User: The target is elongation factor 1-beta from Euryarchaeota: MGDVALIIKVMPESPEVNRETIVATIKEKFPRVQDIREEPIGFGLVAIKVALVVPDAEGQTETIEATLNAIDGVERAEIVESTLV

The starting antibody Fv, numbered sequentially along each chain (H: heavy, L: light, with target residues unprefixed), is: VH: EVQLLESGGGLVQPGGSLRLSCAASGFTFSDYAMSWVRQAPGKGLEWVSSIEAGTDDTYYADSVKGRFTISRDNSKNTLYLQMNSLRAEDTAVYYCARLNVNTRTPIFKFDVWGQGTTVTVSS VL: QAVLTQPASLSASPGASASLTCTLRSGLKVKNFSIYWYQQKPGSPPQYLLRYLSDSDKQQGSGVPSRFSGSKDASANAGILLISGLQSEDEADYYCMIVRVTNFVFGGGTKLTVL

Co-folded model of the target and the binder:
């Protein structure tokens, strides 16, 4: 049983949401986050791309998505890549 | 004088296709994002699709994804909507709208509208 | 389950005020959205009225009279269009709109009658 590398796309709720606040909250909730980047999604708006390495355990990915989706100002957090490491 | 003029509406059977056009004048067409917004008879406004200035990236409402294609020809100052696999619920007046974008503030407003062109999907 | 809910109709007297509401569904917080308002008169396309995010971040449409103003009611999770000093020409359909990233979402519209 190894680890899984996840890439999660975090979409702000609206253009007005402060993305720096979302990033700070992600770092607080996931202190071992590997990388956080902004990805353009159109009209000058950006999504937040999060890279995590977590144990390949039952229910782990659902917990991560639920935690990210509960952040104030987040419309949707969705795993877009999953790779065994 | 800023103007948008839609054409290409008509009566079509379910499963059919139609291509709408929107002729723009009085402004630098290539500088603006453009959109289609529709209104079913006696109903409210529904955003259908947008296309960016410059990048020509496209966005669609879930109700039309995979069936409709927005495009633009900047050399002709014309916006298009290719509508395939038409359904009765696509019956509406289709408005061409200019999307005025200021990403710094941010503001996203439909500040110029055409008169609309009517699409009727009926057997 | 509608993203934005507006009452279907509202009536008010000339000279009075009308308060048109635009309620966001559960899970969306009105504080996070600019609320855009459009007016549509019979037989005509919509026209942009104004945008409201906050008292310090709002925009009136060109030529739109100052008697049109925006606000929010956070406890109701709603944007509000206030029309004061109602005139007969204000009789129209009014639509609210929000931007969800690259998606534009309209309310169902409110028919305002001035009697």
């Amino acid at each position: 049983m190894g680890d899984v590398a996840l890439i999660i796309k975090v979409m702000p709720e609206s253009p007005e949401v402060n993305r720096e606040t979302i990033v700070a909250t992600i770092k607080e909730k996931f202190p071992r986050v590997q990388d956080i980047r902004e990805e353009p999604i159109g009209f000058g708006l950006v999504a937040i791309k999060v890279a995590l390495v977590v144990p390949d355990a039952e229910g782990q990915t659902e917990t991560i998505e639920a935690t990210l989706n509960a952040i104030d100002g987040v419309e949707r957090a969705e795993i877009v890549e999953s790779t065994l490491v | 004088e800023v103007q948008l003029l839609e054409s290409g509406g008509g009566l079509v059977q379910p499963g059919g296709s139609l291509r709408l056009s929107c002729a723009a004048s009085g402004f630098t067409f290539s500088d603006y994002a453009m959109s289609w917004v529709r209104q079913a008879p006696g109903k409210g406004l529904e955003w259908v699709s947008s296309i960016e200035a410059g990048t020509d990236d496209t966005y669609y409402a879930d109700s039309v994804k995979g069936r409709f294609t927005i495009s633009r020809d900047n050399s002709k100052n014309t916006l298009y909507l290719q509508m395939n696999s038409l359904r009765a619920e696509d019956t509406a007046v289709y408005y061409c709208a200019r999307l005025n974008v200021n990403t710094r503030t941010p503001i996203f407003k439909f500040d110029v509208w055409g008169q609309g062109t009517t699409v009727t999907v009926s057997s | 389950q509608a993203v934005l809910t507006q009452p279907a109709s509202l009536s008010a007297s000339p000279g009075a005020s009308a308060s048109l509401t635009c309620t966001l569904r559960s899970g969306l917080k009105v504080k996070n959205f600019s609320i855009y308002w459009y007016q549509q008169k019979p037989g005509s396309p919509p026209q942009y009225l104004l945008r409201y995010l906050s008292d310090s971040d709002k925009q009136q449409g060109s030529g739109v009279p100052s008697r049109f103003s925006g606000s929010k009611d956070a406890s109701a999770n709603a944007g509000i269009l206030l029309i004061s000093g109602l005139q007969s020409e204000d009789e129209a359909d009014y639509y609210c709109m929000i931007v969800r990233v690259t998606n534009f979402v309209f309310g169902g519209g409110t028919k305002l009658t001035v009697l």

All structures and outcomes here come from comparing computed models, not from measurements.

The first step combines H:V101Y, L:L28Y and L:L53K, where the old residues rest against the target's Phe43, Glu13 and Glu16, respectively. Is predicted binding tighter or looser?

Advisor: Looser, as modelled, so the starting design remains the parent. H:Tyr101 still meets Phe43, L:Tyr28 moves to Glu75, and L:Lys53 gains a salt bridge with Glu16. The bulkier tyrosines may fit less well, but no substitution is tested alone.

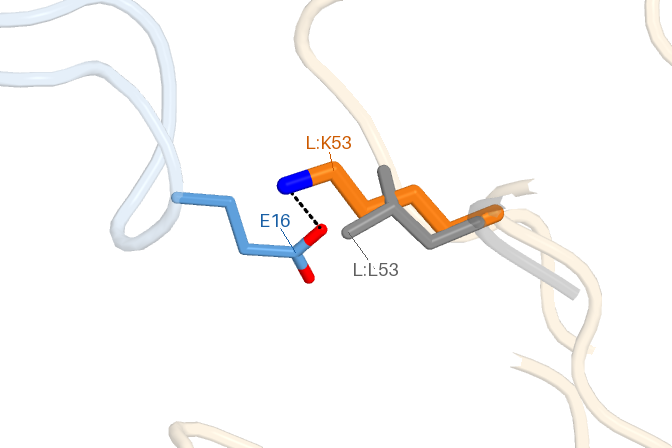
L:L53K beside target Glu16, with the old side chain gray, the new one orange and the target blue. Throughout, dashed lines are the polar contacts of just the one model drawn; the discussion ignores those that don't recur across predictions.

User: H:Pro106 lies against Pro15 and Glu16, while L:Lys31 and L:Arg100 form salt bridges with Asp72 and Glu75. Would H:P106R, L:K31H and L:R100K help or hurt?

Advisor: They are predicted to help, and all three carry forward. H:Arg106 hydrogen-bonds to the Pro15 backbone, L:His31 and L:Asn32 hydrogen-bond to Asp72, and L:Lys100 keeps the Glu75 bridge. The backbone of L:Val101 gains a bond to Glu13 as that of L:Lys29 loses one. This rearranged polar network may suit the acidic surface better.

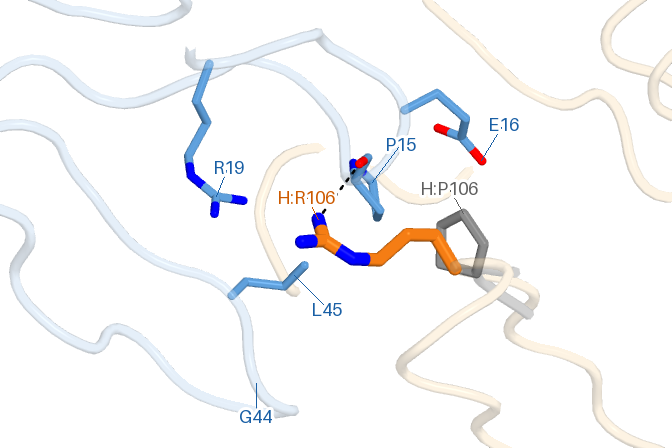
H:P106R with target Pro15, Glu16, Arg19 and Leu45.

User: L:Phe33 touches Glu13 and Ser14, L:Ser34 hydrogen-bonds to Glu16, L:Val101 meets Glu13 and Glu75, and H:Asp57 has no lasting contact. How do H:D57S, L:F33Y, L:S34G and L:V101L compare with the parent?

Advisor: This design probably outperforms it, and becomes the new parent. L:Tyr33 adds a hydrogen bond to Glu13, and L:Leu101 reaches Leu45. Glu16 now bonds to the L:Gly34 backbone and to L:Tyr36, while H:Ser57 stays clear of the target. Better seating of Glu16 or the added hydrophobic contact could be responsible, but the effects are not separated.

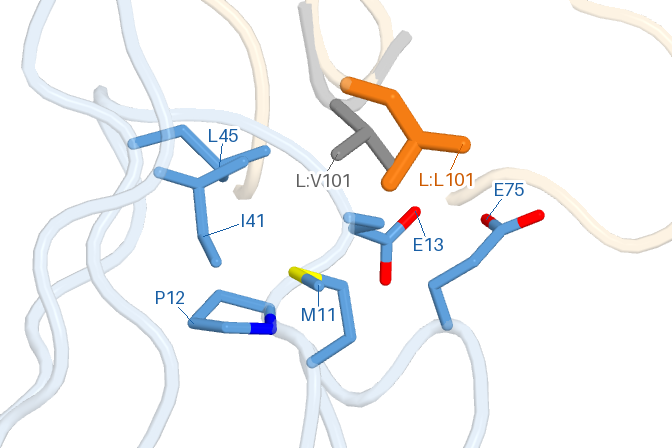
L:V101L with target Met11, Glu13, Leu45 and Glu75.

User: L:Lys29 forms a salt bridge with Asp72. Were the binder to carry L:K29R, how would it fare?

Advisor: Likely on par with the parent, which is kept. Arginine preserves the bridge and also leans on Asp72, suggesting that either positive side chain serves here.

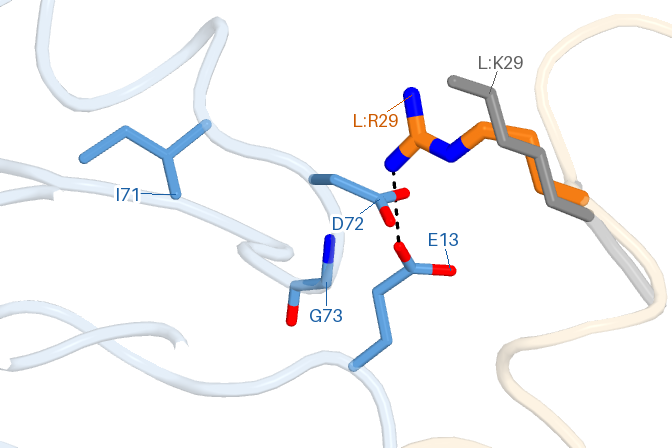
L:K29R with target Glu13, Ile71, Asp72 and Gly73.

User: H:Arg106 rests on Glu16, close to the like charge of Arg19. Tighter or looser binding after H:R106K?

Advisor: Neither, really, in the prediction, so arginine stays. Lysine also touches Glu16 and puts a positive charge near Arg19, which probably leaves the balance unchanged.

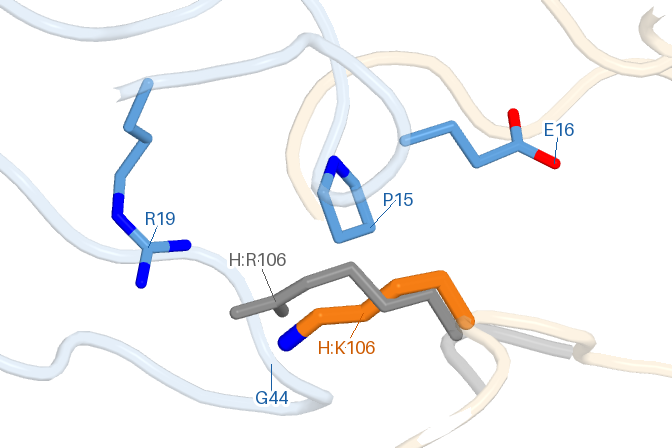
H:R106K with target Pro15, Glu16 and Arg19.

User: L:Tyr33 bonds to Glu13, the L:Gly34 backbone bonds to Glu16, and L:Leu101 touches Glu13, Leu45 and Glu75. H:Asp31 makes no consistent contact. Would H:D31N, L:Y33F, L:G34A and L:L101V help or hurt?

Advisor: The models suggest neither, and the parent stands. L:Phe33 loses the Glu13 bond, L:Val101 loses Leu45, and L:Tyr36 loses its bond to Glu16. L:Ala34 keeps the backbone bond, and H:Asn31 remains out of contact. New contacts from H:Arg106 to Pro15 and H:Phe108 to Leu45 may compensate, so neither the L:Tyr33 hydroxyl nor leucine's extra reach looks essential.

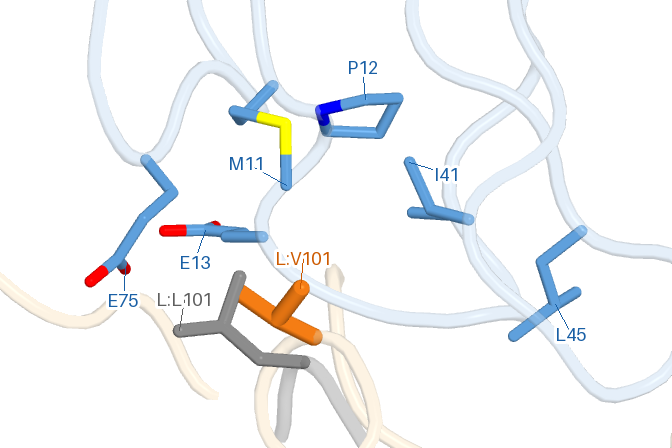
L:L101V with target Met11, Glu13, Leu45 and Glu75.

User: L:Tyr33 covers Glu13 and Ser14, while L:Gly34 and L:Tyr36 both hydrogen-bond to Glu16. Evaluate L:Y33M, L:G34A and L:Y36R against the parent.

Advisor: They probably underperform it by a wide margin, and are dropped. L:Met33 touches only Glu13, and L:Val99 loses its backbone bond to Ser14, although L:Arg36 forms a salt bridge with Glu16. L:Ala34 keeps its backbone bond and is tolerated in the previous step, so the likelier cause is losing one or both aromatic rings that support this target loop.

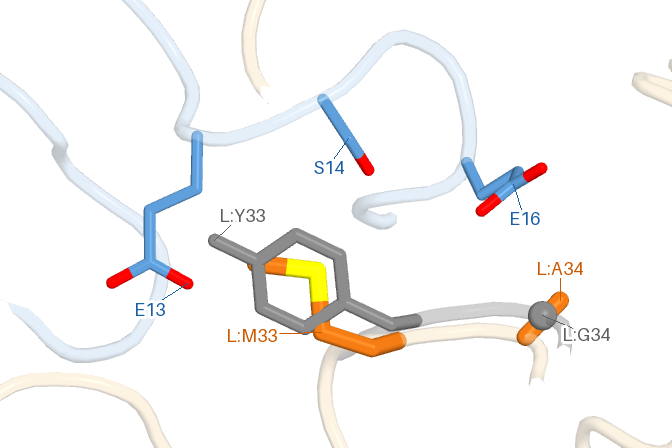
L:Y33M and L:G34A with target Glu13, Ser14 and Glu16.

User: Back at H:Arg106, against Glu16 and near Arg19, how would the binder fare with H:R106L?

Advisor: Likely level with the parent, which is retained. Leucine only grazes Pro15 and Glu16. Relief from repulsion by Arg19 may offset the reduced contact, or this side chain may simply contribute little.

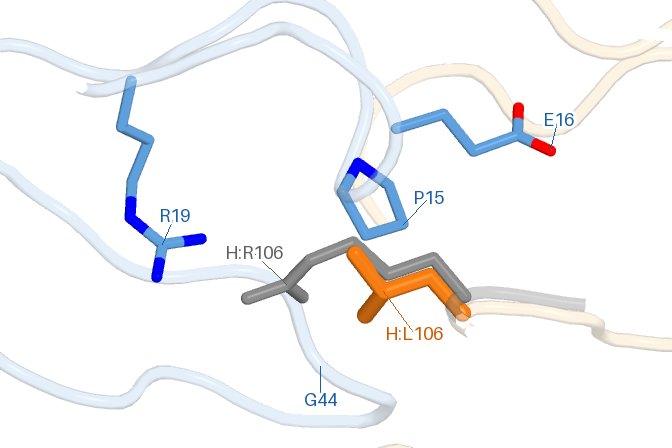
H:R106L with target Pro15, Glu16 and Arg19.

User: This step joins H:R106L to H:F110Y and L:Y33F. H:Arg106 meets Glu16, L:Tyr33 bonds to Glu13, and H:Phe110 has no stable target contact. Tighter or looser?

Advisor: Predicted binding is about the same, so none is adopted. H:Leu106 again brushes the target, and H:Tyr110 does not engage it. L:Phe33 gives up the hydrogen bond but still covers Glu13 and Ser14, suggesting that the ring matters more than its hydroxyl.

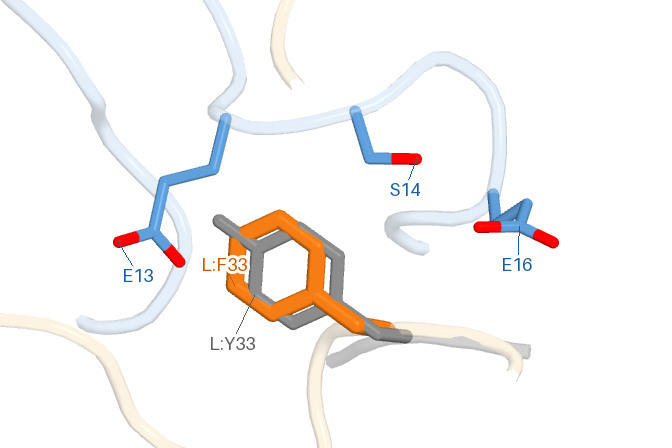
L:Y33F with target Glu13, Ser14 and Glu16.

User: L:Val99 sits against Pro15 and bonds to Ser14 through its backbone. H:Arg106 touches Glu16, which L:Leu53 only skims. Would H:R106L, L:L53D and L:V99K help or hurt?

Advisor: They are predicted to hurt badly, and the parent is unchanged. The binder shifts on the target: L:Lys99 meets Ile41 and Phe43, L:Asp53 pairs with Arg76, and H:Leu106 touches Met11. Since H:R106L alone is neutral, suspicion falls on the other two. A long, charged lysine may not fit against Pro15, and aspartate may repel Glu16.

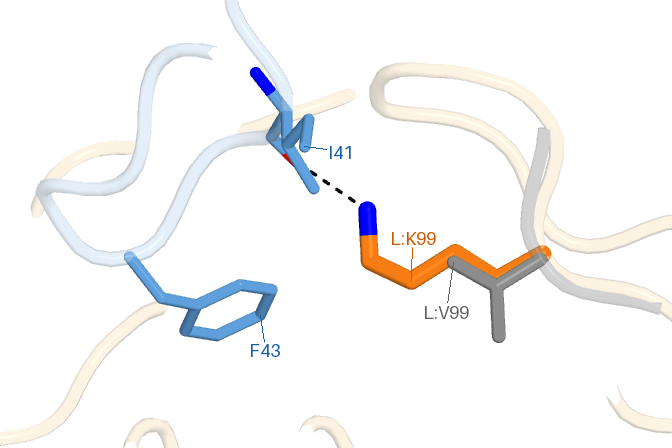
L:V99K with target Ile41 and Phe43, the old binder overlaid on the new pose.

User: L:Gly34 and L:Tyr36 hold Glu16, L:Val99 meets Ser14 and Pro15, and L:Leu101 contacts Glu13, Leu45 and Glu75. How do L:G34S, L:Y36W, L:V99I and L:L101M measure up?

Advisor: Probably far below the parent, so they are discarded. The hydrogen bonds at these positions persist, L:Ser34 adds one to Glu16, and L:Met101 reaches Met11. However, framework residue L:Arg51 loses its salt bridge with Glu16, and L:Asn32 leaves Val17. All four side chains grow, so crowding is plausible, though the contacts do not fully explain so large a drop.

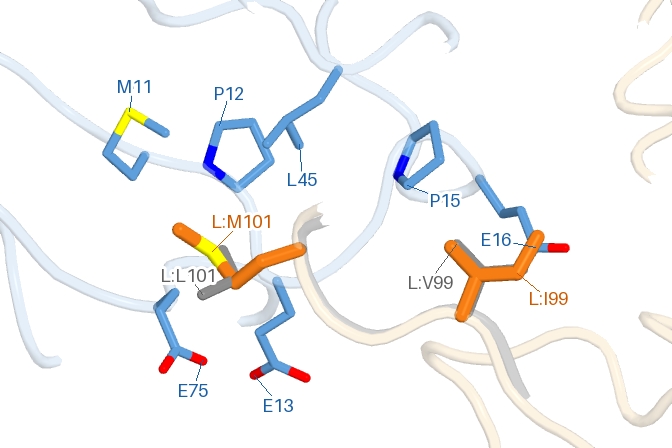
L:L101M and L:V99I with target Met11, Glu13, Pro15, Leu45 and Glu75.

User: L:Lys29 pairs with Asp72, L:Leu101 touches Glu13, Leu45 and Glu75, and L:Thr102 touches Leu45. How would a binder carrying L:K29T, L:L101Y and L:T102V fare?

Advisor: Likely much worse, leaving the parent in place. L:Thr29 loses the salt bridge and scarcely reaches Glu13. L:Tyr101 trades Glu75 for Met11, while L:Val102 stays on Leu45. The missing charge pair and the bulky ring are both plausible causes.

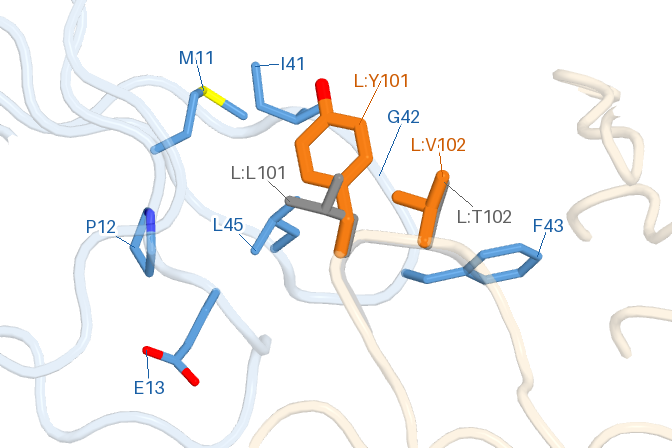
L:L101Y and L:T102V with target Met11, Glu13, Phe43 and Leu45.

User: With L:Tyr33 on Glu13 and Ser14, L:Gly34 bonded to Glu16, and L:Leu101 against Glu13, Leu45 and Glu75, is binding tighter or looser after L:Y33F, L:G34A and L:L101G?

Advisor: It is predicted to be far looser, so the parent stays. L:Gly101 retains only the backbone bond to Glu13. L:Phe33 and L:Ala34 still touch the loop, but Glu16 loses its bonds to L:Ala34, L:Tyr36 and L:Arg51. The first two substitutions are tolerated alongside L:Val101 and H:Asn31, which points to the new glycine. It removes side-chain packing and may make the binder's loop too flexible.

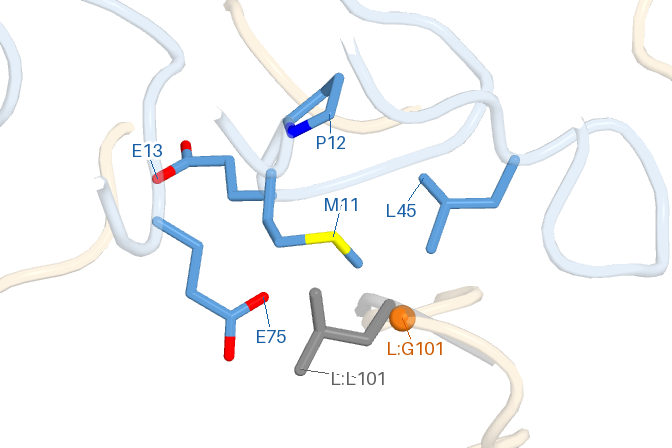
L:L101G with target Met11, Glu13, Leu45 and Glu75.

User: H:Tyr59 lies against Phe43. Would H:Y59V help or hurt?

Advisor: Help, according to the prediction, and it passes into the parent. Valine still touches Phe43, which gains contact with L:Thr102 and loses it with H:Ala33, H:Leu99 and H:Val101. H:Glu52 also picks up Gly42. The smaller hydrophobic side chain may let this part of the target settle more comfortably between the chains.

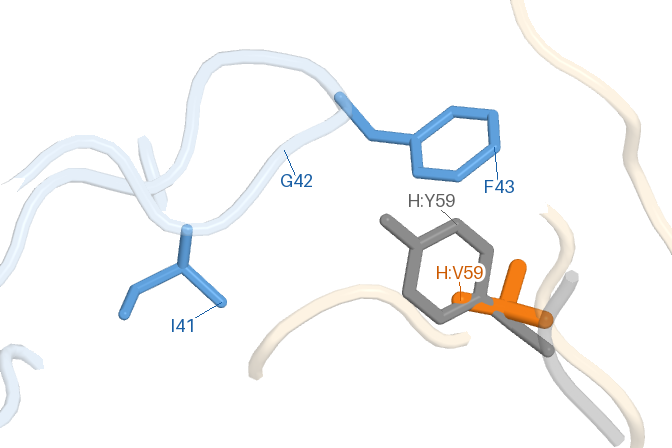
H:Y59V with target Ile41, Gly42 and Phe43.

User: H:Ser50 contacts Phe43, H:Ile51 and H:Val101 just brush it, and the L:Gly34 backbone bonds to Glu16. Evaluate H:S50I, H:I51Y, H:V101I and L:G34Y against the parent.

Advisor: They probably fall far short of it, and are not kept. H:Ile50 still meets Phe43, but H:Tyr51 and H:Ile101 make no lasting contact. L:Tyr34 rests on Glu16 without the backbone bond, and L:Tyr33 loses Ser14. Added bulk may disturb either site, and the blame cannot be assigned to one substitution.

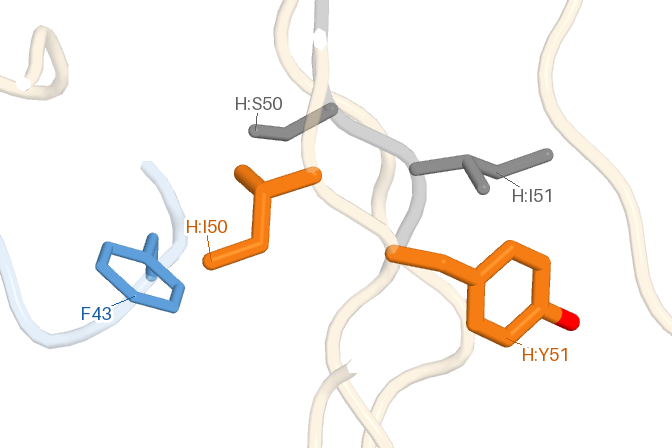
H:S50I and H:I51Y with target Phe43.

User: Which design comes out best overall?

Advisor: The one carrying H:Y59V, H:D57S, H:P106R, L:K31H, L:F33Y, L:S34G, L:R100K and L:V101L. It is predicted to be far better than the start, with a confidently modelled interface: VH: EVQLLESGGGLVQPGGSLRLSCAASGFTFSDYAMSWVRQAPGKGLEWVSSIEAGTDSTVYADSVKGRFTISRDNSKNTLYLQMNSLRAEDTAVYYCARLNVNTRTRIFKFDVWGQGTTVTVSS VL: QAVLTQPASLSASPGASASLTCTLRSGLKVHNYGIYWYQQKPGSPPQYLLRYLSDSDKQQGSGVPSRFSGSKDASANAGILLISGLQSEDEADYYCMIVKLTNFVFGGGTKLTVL

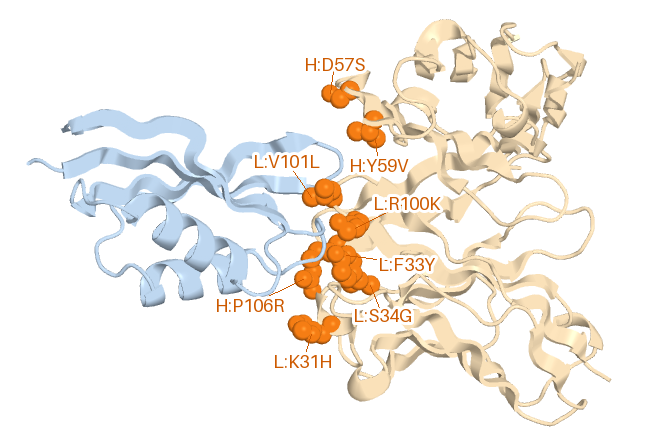
The final complex, with the target pale blue, the binder pale orange and side chains that differ from the start as orange spheres.

User: What does this target want from a binder?

Advisor: The predictions favor a close fit around its loop from Glu13 to Glu16. That means an aromatic ring at L:33, glycine or alanine at L:34, and compact L:Val99 and aromatic H:Phe108 against Pro15, with L:Tyr36 and L:Arg51 holding Glu16. The nearby acids suit positive or hydrogen-bonding partners: lysine or arginine at L:29 plus L:His31 and L:Asn32 for Asp72, and L:Lys100 for Glu75.

They also favor modest hydrophobic side chains, with leucine or valine at L:101 and valine at H:59 beside Phe43, whose backbone bonds to H:Glu52. H:106 accepts arginine, lysine or leucine alike.

Though the evidence comes from combined substitutions, the models argue against glycine at L:101, extra bulk around Glu16 or Phe43, removing the charge at L:29, and new charges at L:36, L:53 or L:99, even where they form a salt bridge.